Mutating a nanobody against a bacterial YCII-related domain-containing protein

The target is a bacterial YCII-related domain-containing protein: MYIVSLNYTAPLEKIDNLLEEHVQFLHAKYEAGIFIASGRKVPRTGGVIMARGCDLETLRAHLAEDPFHREQAATYEITEFSPTMTAAGFEALKD

The starting nanobody, numbered sequentially along its chain: DVQLQASGGGSVQAGGSLRLSCVASQNNIENILMGWYRQVPGSQRERVALIYGDLTLYAGSVEGRFTISRDNAKNSIYLQMNNLKPEDSAVYYCRAFYKRFYWGQGTQVTVSS

A model of the two together, with the target as the first chain:
Amino acid sequence: MYIVSLNYTAPLEKIDNLLEEHVQFLHAKYEAGIFIASGRKVPRTGGVIMARGCDLETLRAHLAEDPFHREQAATYEITEFSPTMTAAGFEALKD
Amino acid sequence: DVQLQASGGGSVQAGGSLRLSCVASQNNIENILMGWYRQVPGSQRERVALIYGDLTLYAGSVEGRFTISRDNAKNSIYLQMNNLKPEDSAVYYCRAFYKRFYWGQGTQVTVSS
Repeated sequence: MYIVSLNYTAPLEKIDNLLEEHVQFLHAKYEAGIFIASGRKVPRTGGVIMARGCDLETLRAHLAEDPFHREQAATYEITEFSPTMTAAGFEALKD
Repeated sequence: DVQLQASGGGSVQAGGSLRLSCVASQNNIENILMGWYRQVPGSQRERVALIYGDLTLYAGSVEGRFTISRDNAKNSIYLQMNNLKPEDSAVYYCRAFYKRFYWGQGTQVTVSS
């Protein structure tokens, strides 16, 4: 499983102009079964994406389709981990 | 499919106010990206305002005069338009993203000098 930490590198005005296309990108990857969850960072400095179902090279290709990536408006840090423990009701997250 | 029903358009003198409403058929709209666009004949639709969770965004031309809001209990968003100007005259459209983008029918706003 991957945790993708994206950090904005452009002014929020540019981020806001790309937001609708970014949301469309996220939902395409939910439909493909690659993204599990996502959200904005608090404070609003970027976002976080939870992903699985592909290798790192394939994940980077998916992330390159993000309008924030295309417009050089964010950087992406990827952490891979193996979820071996979960709370009750979250067993679907386990490896 | 999501259905969007926009209303509240009309004619008003410059400096006046109008409130647009858009009712969505989809429940739980707090996590849905929604917004208002407007179009004058011969031009592309331009974004006026967006709402997404606790985030609201405005076009520079309307900032400080227009306010977007959401009532989750009524599955509705609103556009409060204050200090209206003749250049605000357009057909206003509600838009939502739920798996894909959906448009409501337009509502005409006419601002007289």

All structures and binding changes here are computed predictions, not measurements.

The first mutant, D54Q in the nanobody's CDR2, ranked lower than the starting design, which remained the incumbent. D54 had formed a salt bridge with R40 on a target strand. Neutral glutamine cannot supply that charge pairing, a plausible cause, although the mutant could not be placed reliably on the target.

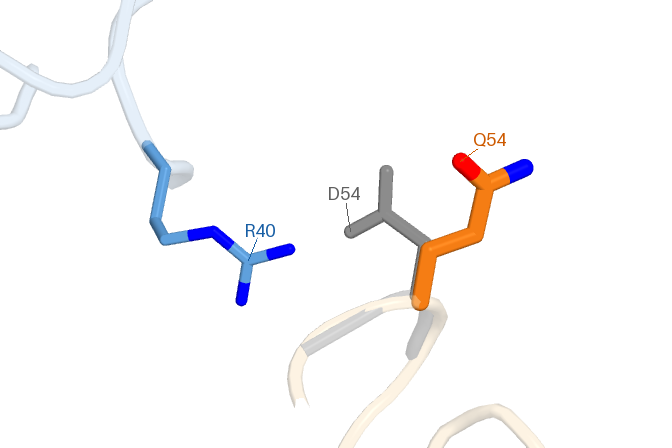
D54Q laid onto the earlier design's pose near target R40, with the old side chain gray, the new one orange and target residues blue. These views use one predicted model apiece and draw its polar contacts as dashes; the text goes by what most predictions agree on, which may be fewer bonds.

L57G, also in CDR2, lowered predicted affinity and was dropped. The leucine had rested against target D16. Glycine has no side chain to offer and loosens the backbone, but an uncertain pose left either explanation tentative.

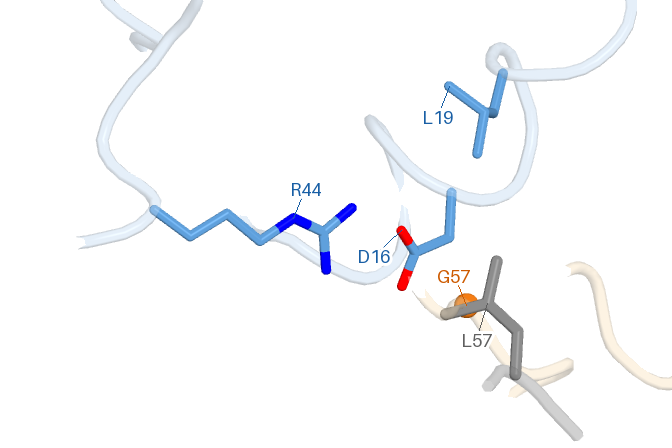
L57G with target D16, L19 and R44.

I32N in CDR1 ranked higher and became the incumbent. Neither residue touched the target consistently, so direct contacts did not explain the gain. The nanobody's Y52 newly packed against target L19, suggesting an indirect effect.

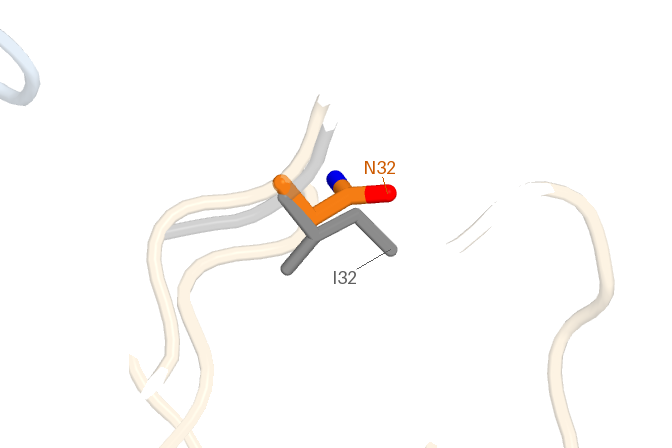
I32N, with no target residue close enough to draw.

R95H in CDR3 left predicted affinity about the same, and arginine stayed. Its salt bridge with E20, on the target's helical face, became a hydrogen bond from histidine. A polar partner for this carboxylate apparently sufficed, even without a full positive charge.

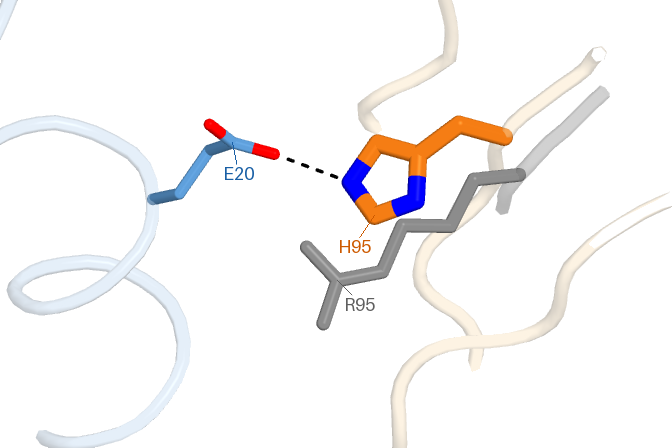
R95H with target E20.

For F97Y in CDR3, the predicted effect was negative, and the incumbent held. Phenylalanine had lain against target V23, Q24 and H27. The added hydroxyl may have crowded this spot, though the model found no dependable pose to show it.

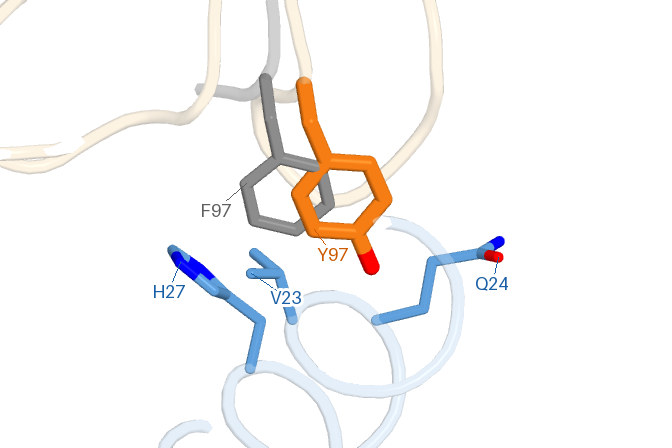
F97Y with target V23, Q24 and H27.

F97V ranked far higher and was carried forward. Valine kept target V23 and Q24 but packed against E20 instead of H27. Elsewhere, the nanobody's N32 gained a hydrogen bond to H27, and R95 packed against E20. Its framework residue R47 traded a salt bridge with E20 for a hydrogen bond to the target's D16 backbone, while Y52 lost touch with L19. The compact, branched side chain probably let the surrounding residues settle better against the helix.

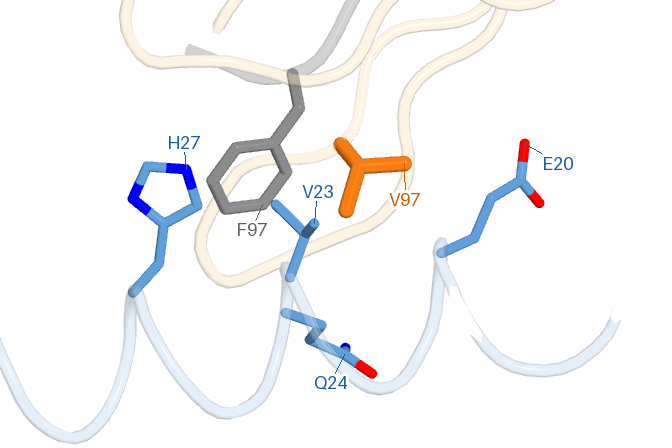
F97V with target E20, V23, Q24 and H27.

Y98W in CDR3 made no clear difference to the ranking and was set aside. Tyrosine had only grazed target Q24 and H27, and tryptophan merely brushed these and V23. The larger ring seemed to find little useful surface.

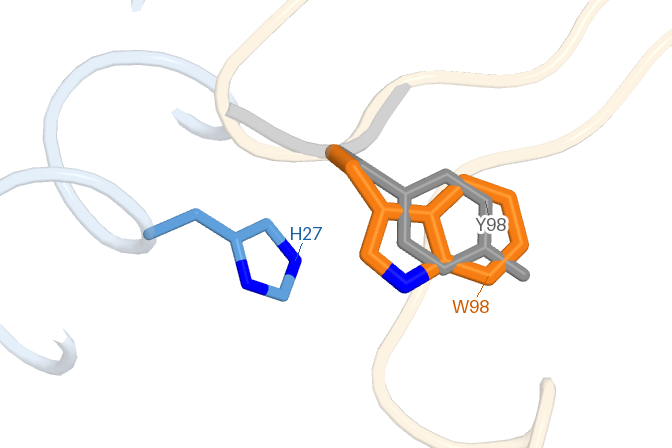
Y98W with target H27.

With K99N, also in CDR3, predicted affinity held steady, so the incumbent stood. Lysine had packed against target A28 and E31 and formed a salt bridge with E31. Asparagine packed against H27 and E31 and hydrogen-bonded to E31, perhaps an even trade. The backbone hydrogen bond to target Q24 survived.

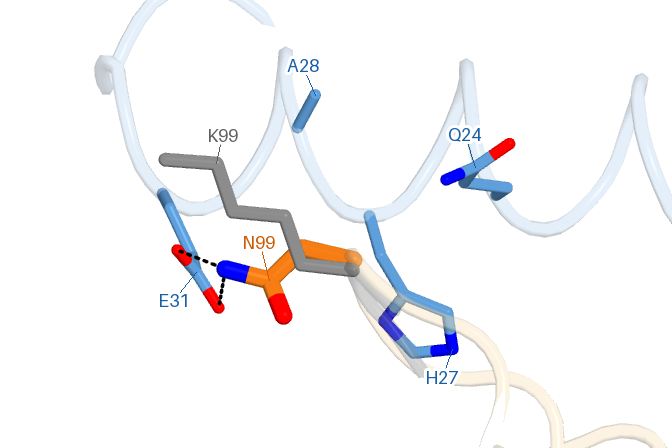
K99N with target Q24, H27, A28 and E31.

K99Q ranked level with the incumbent and was not kept. Glutamine lost the salt bridge but retained the backbone bond to Q24 and lay against target H27, A28 and E31. The nanobody's V97 added a backbone hydrogen bond to H27. Together, these substitutions suggested that positive charge at position 99 was dispensable.

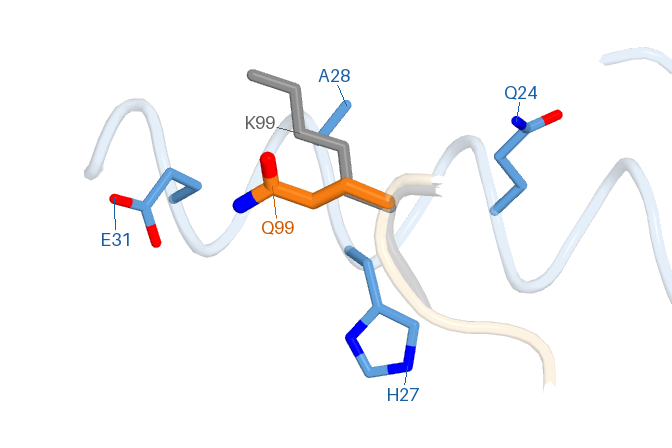
K99Q with target Q24, H27, A28 and E31.

Predicted affinity fell sharply with L33T in CDR1, which was discarded. Leucine had spanned target L19, E20 and V23, whereas the shorter, more polar threonine reached only E20. The nanobody's R95 also stopped packing against E20. R47 regained its salt bridge, but this apparently could not make up for uncovering the hydrophobic L19 and V23.

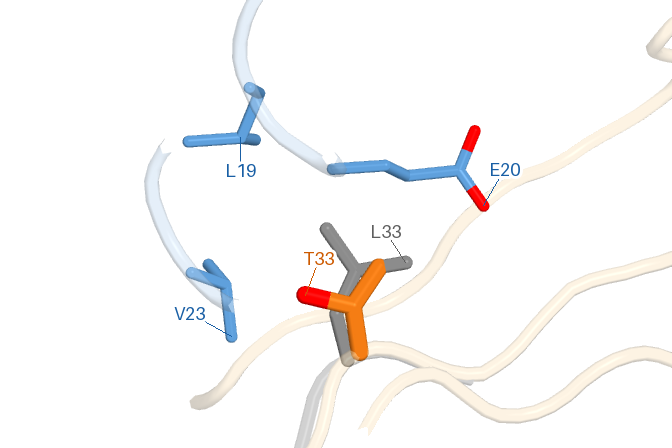
L33T with target L19, E20 and V23.

Y98A had a positive predicted effect and gave a new incumbent. Alanine packed against target H27, which tyrosine had only skimmed, so removing the ring may have allowed a closer fit. The gain came despite the loss of the nanobody's hydrogen bonds from N32 to H27 and from R47 to the D16 backbone, along with L50's packing against E20.

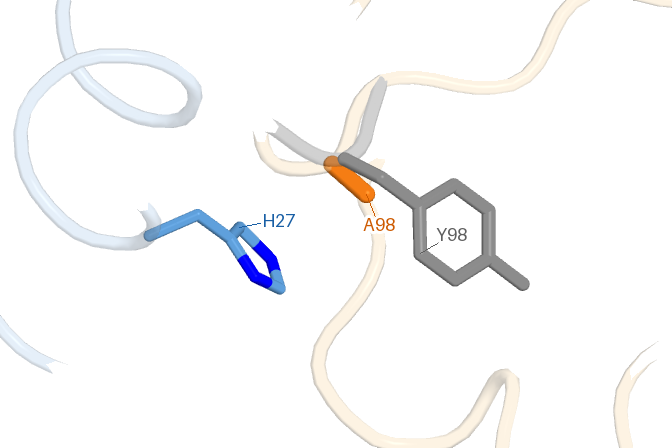
Y98A with target H27.

The predicted effect of L57V was neutral, and leucine remained. Valine still rested against target D16, and the nanobody recovered the R47 bond to the D16 backbone and L50's contact with E20. Given the glycine result, this position seemed to need some nonpolar bulk without requiring leucine's full length.

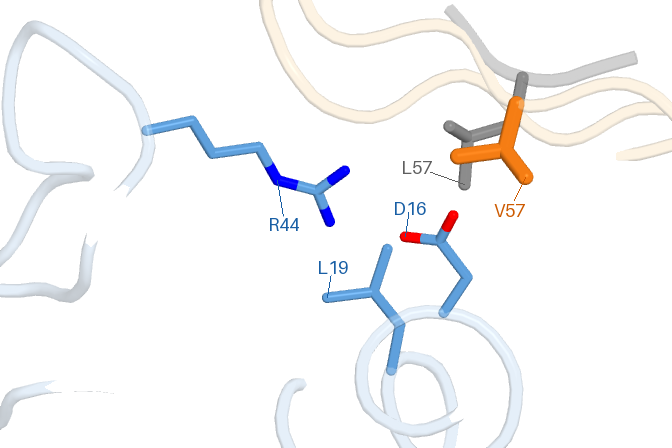
L57V with target D16, L19 and R44.

V97L ranked far lower and was rejected. Leucine shifted from target E20 to H27 while keeping V23 and Q24, the same pattern phenylalanine had shown. The nanobody lost N31's backbone hydrogen bond to H27, A98's packing against H27 and R95's against E20, although R47 regained its salt bridge and L50 packed against E20. Like the aromatic residues, leucine was probably too large to let its neighbors sit well.

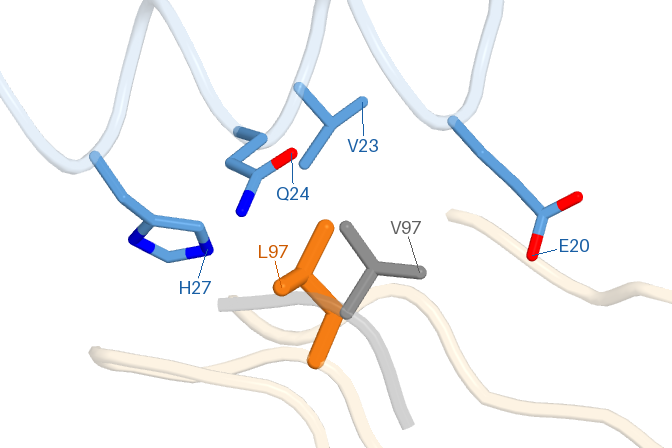
V97L with target E20, V23, Q24 and H27.

Predicted affinity rose with the double mutant N32W/A98N, which took over as the incumbent. Position 32 barely reached target H27 before or after, and N98 packed against H27 as alanine had. The nanobody's R47 regained its bond to the D16 backbone. These small differences did not clearly explain the gain, and neither mutation could be credited alone.

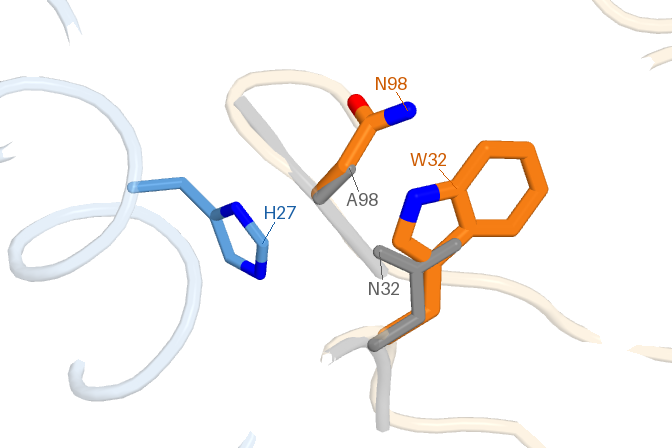
N32W/A98N with target H27.

R95S ranked lower, so arginine was retained. It had both packed against target E20 and formed a salt bridge with it, whereas serine hardly reached it. The nanobody's V97 also lost contact with V23, while L50 gained contact with E20. Since histidine had been tolerated, the likely problem was a side chain too short to engage the carboxylate.

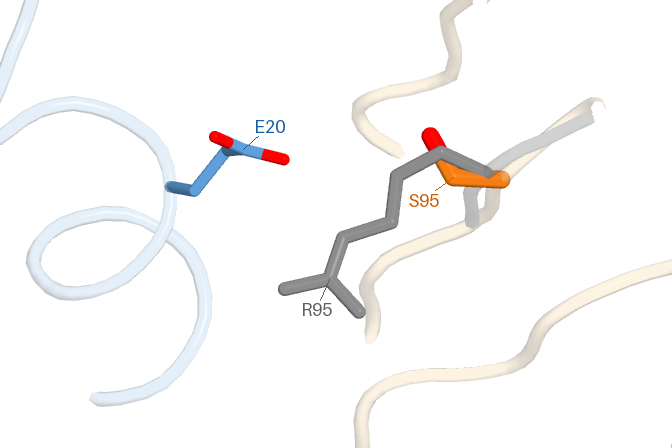
R95S with target E20.

Y52G in CDR2 reduced predicted affinity and was not adopted. Tyrosine had covered target V23, while glycine made only a glancing contact with R40. Exposing that hydrophobic surface, and perhaps loosening the loop, could account for the drop.

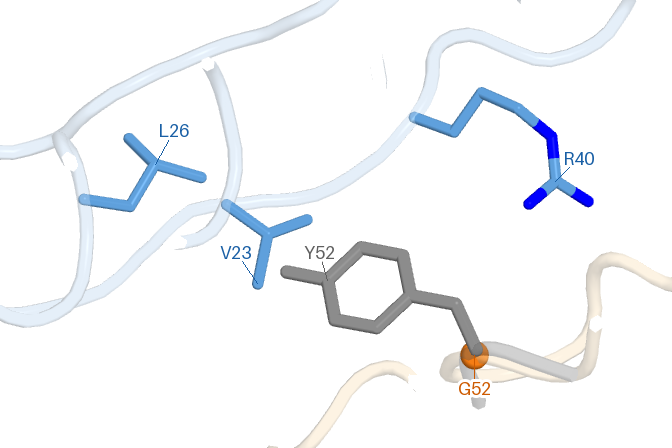
Y52G with target V23, L26 and R40.

The best design overall carried I32W/F97V/Y98N relative to the start. It ranked far higher than the starting nanobody and had a confidently predicted interface.

Its sequence was: DVQLQASGGGSVQAGGSLRLSCVASQNNIENWLMGWYRQVPGSQRERVALIYGDLTLYAGSVEGRFTISRDNAKNSIYLQMNNLKPEDSAVYYCRAVNKRFYWGQGTQVTVSS

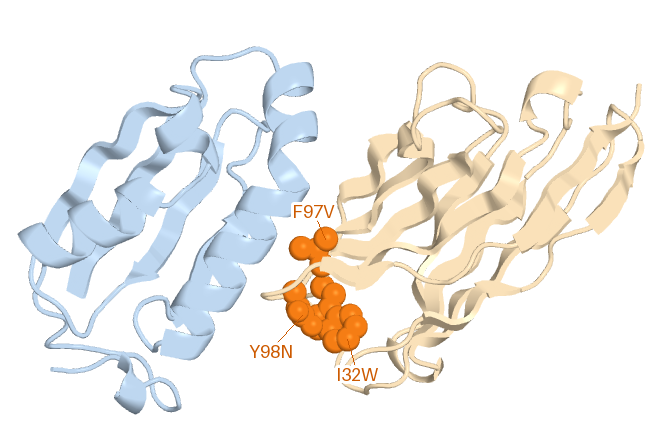
The final complex, with the target pale blue, the nanobody pale orange and the side chains that differ from the start as orange spheres.

The predictions favored a binder that covers the target's helical face around L19, E20, V23, Q24 and H27. On the nanobody, that meant leucine at 33 and tyrosine at 52 over the hydrophobic patch, compact valine at 97, and leucine or valine at 57 against target D16. Position 98 did better with smaller residues than with aromatic rings. Target E20 called for a polar partner with enough reach at 95, either arginine or histidine, and target R40 appeared to prefer an acid at 54, though that comparison rested on an uncertain pose.

The nanobody's Y37, R47, L55 and F101 also contacted the target but were never varied. Position 99 accepted lysine or a neutral amide, and position 32 showed no clear contact requirement. The changes to avoid, by these predictions, were leucine or an aromatic ring at 97, threonine at 33, serine at 95, glycine at 52 or 57, and loss of the charge at 54.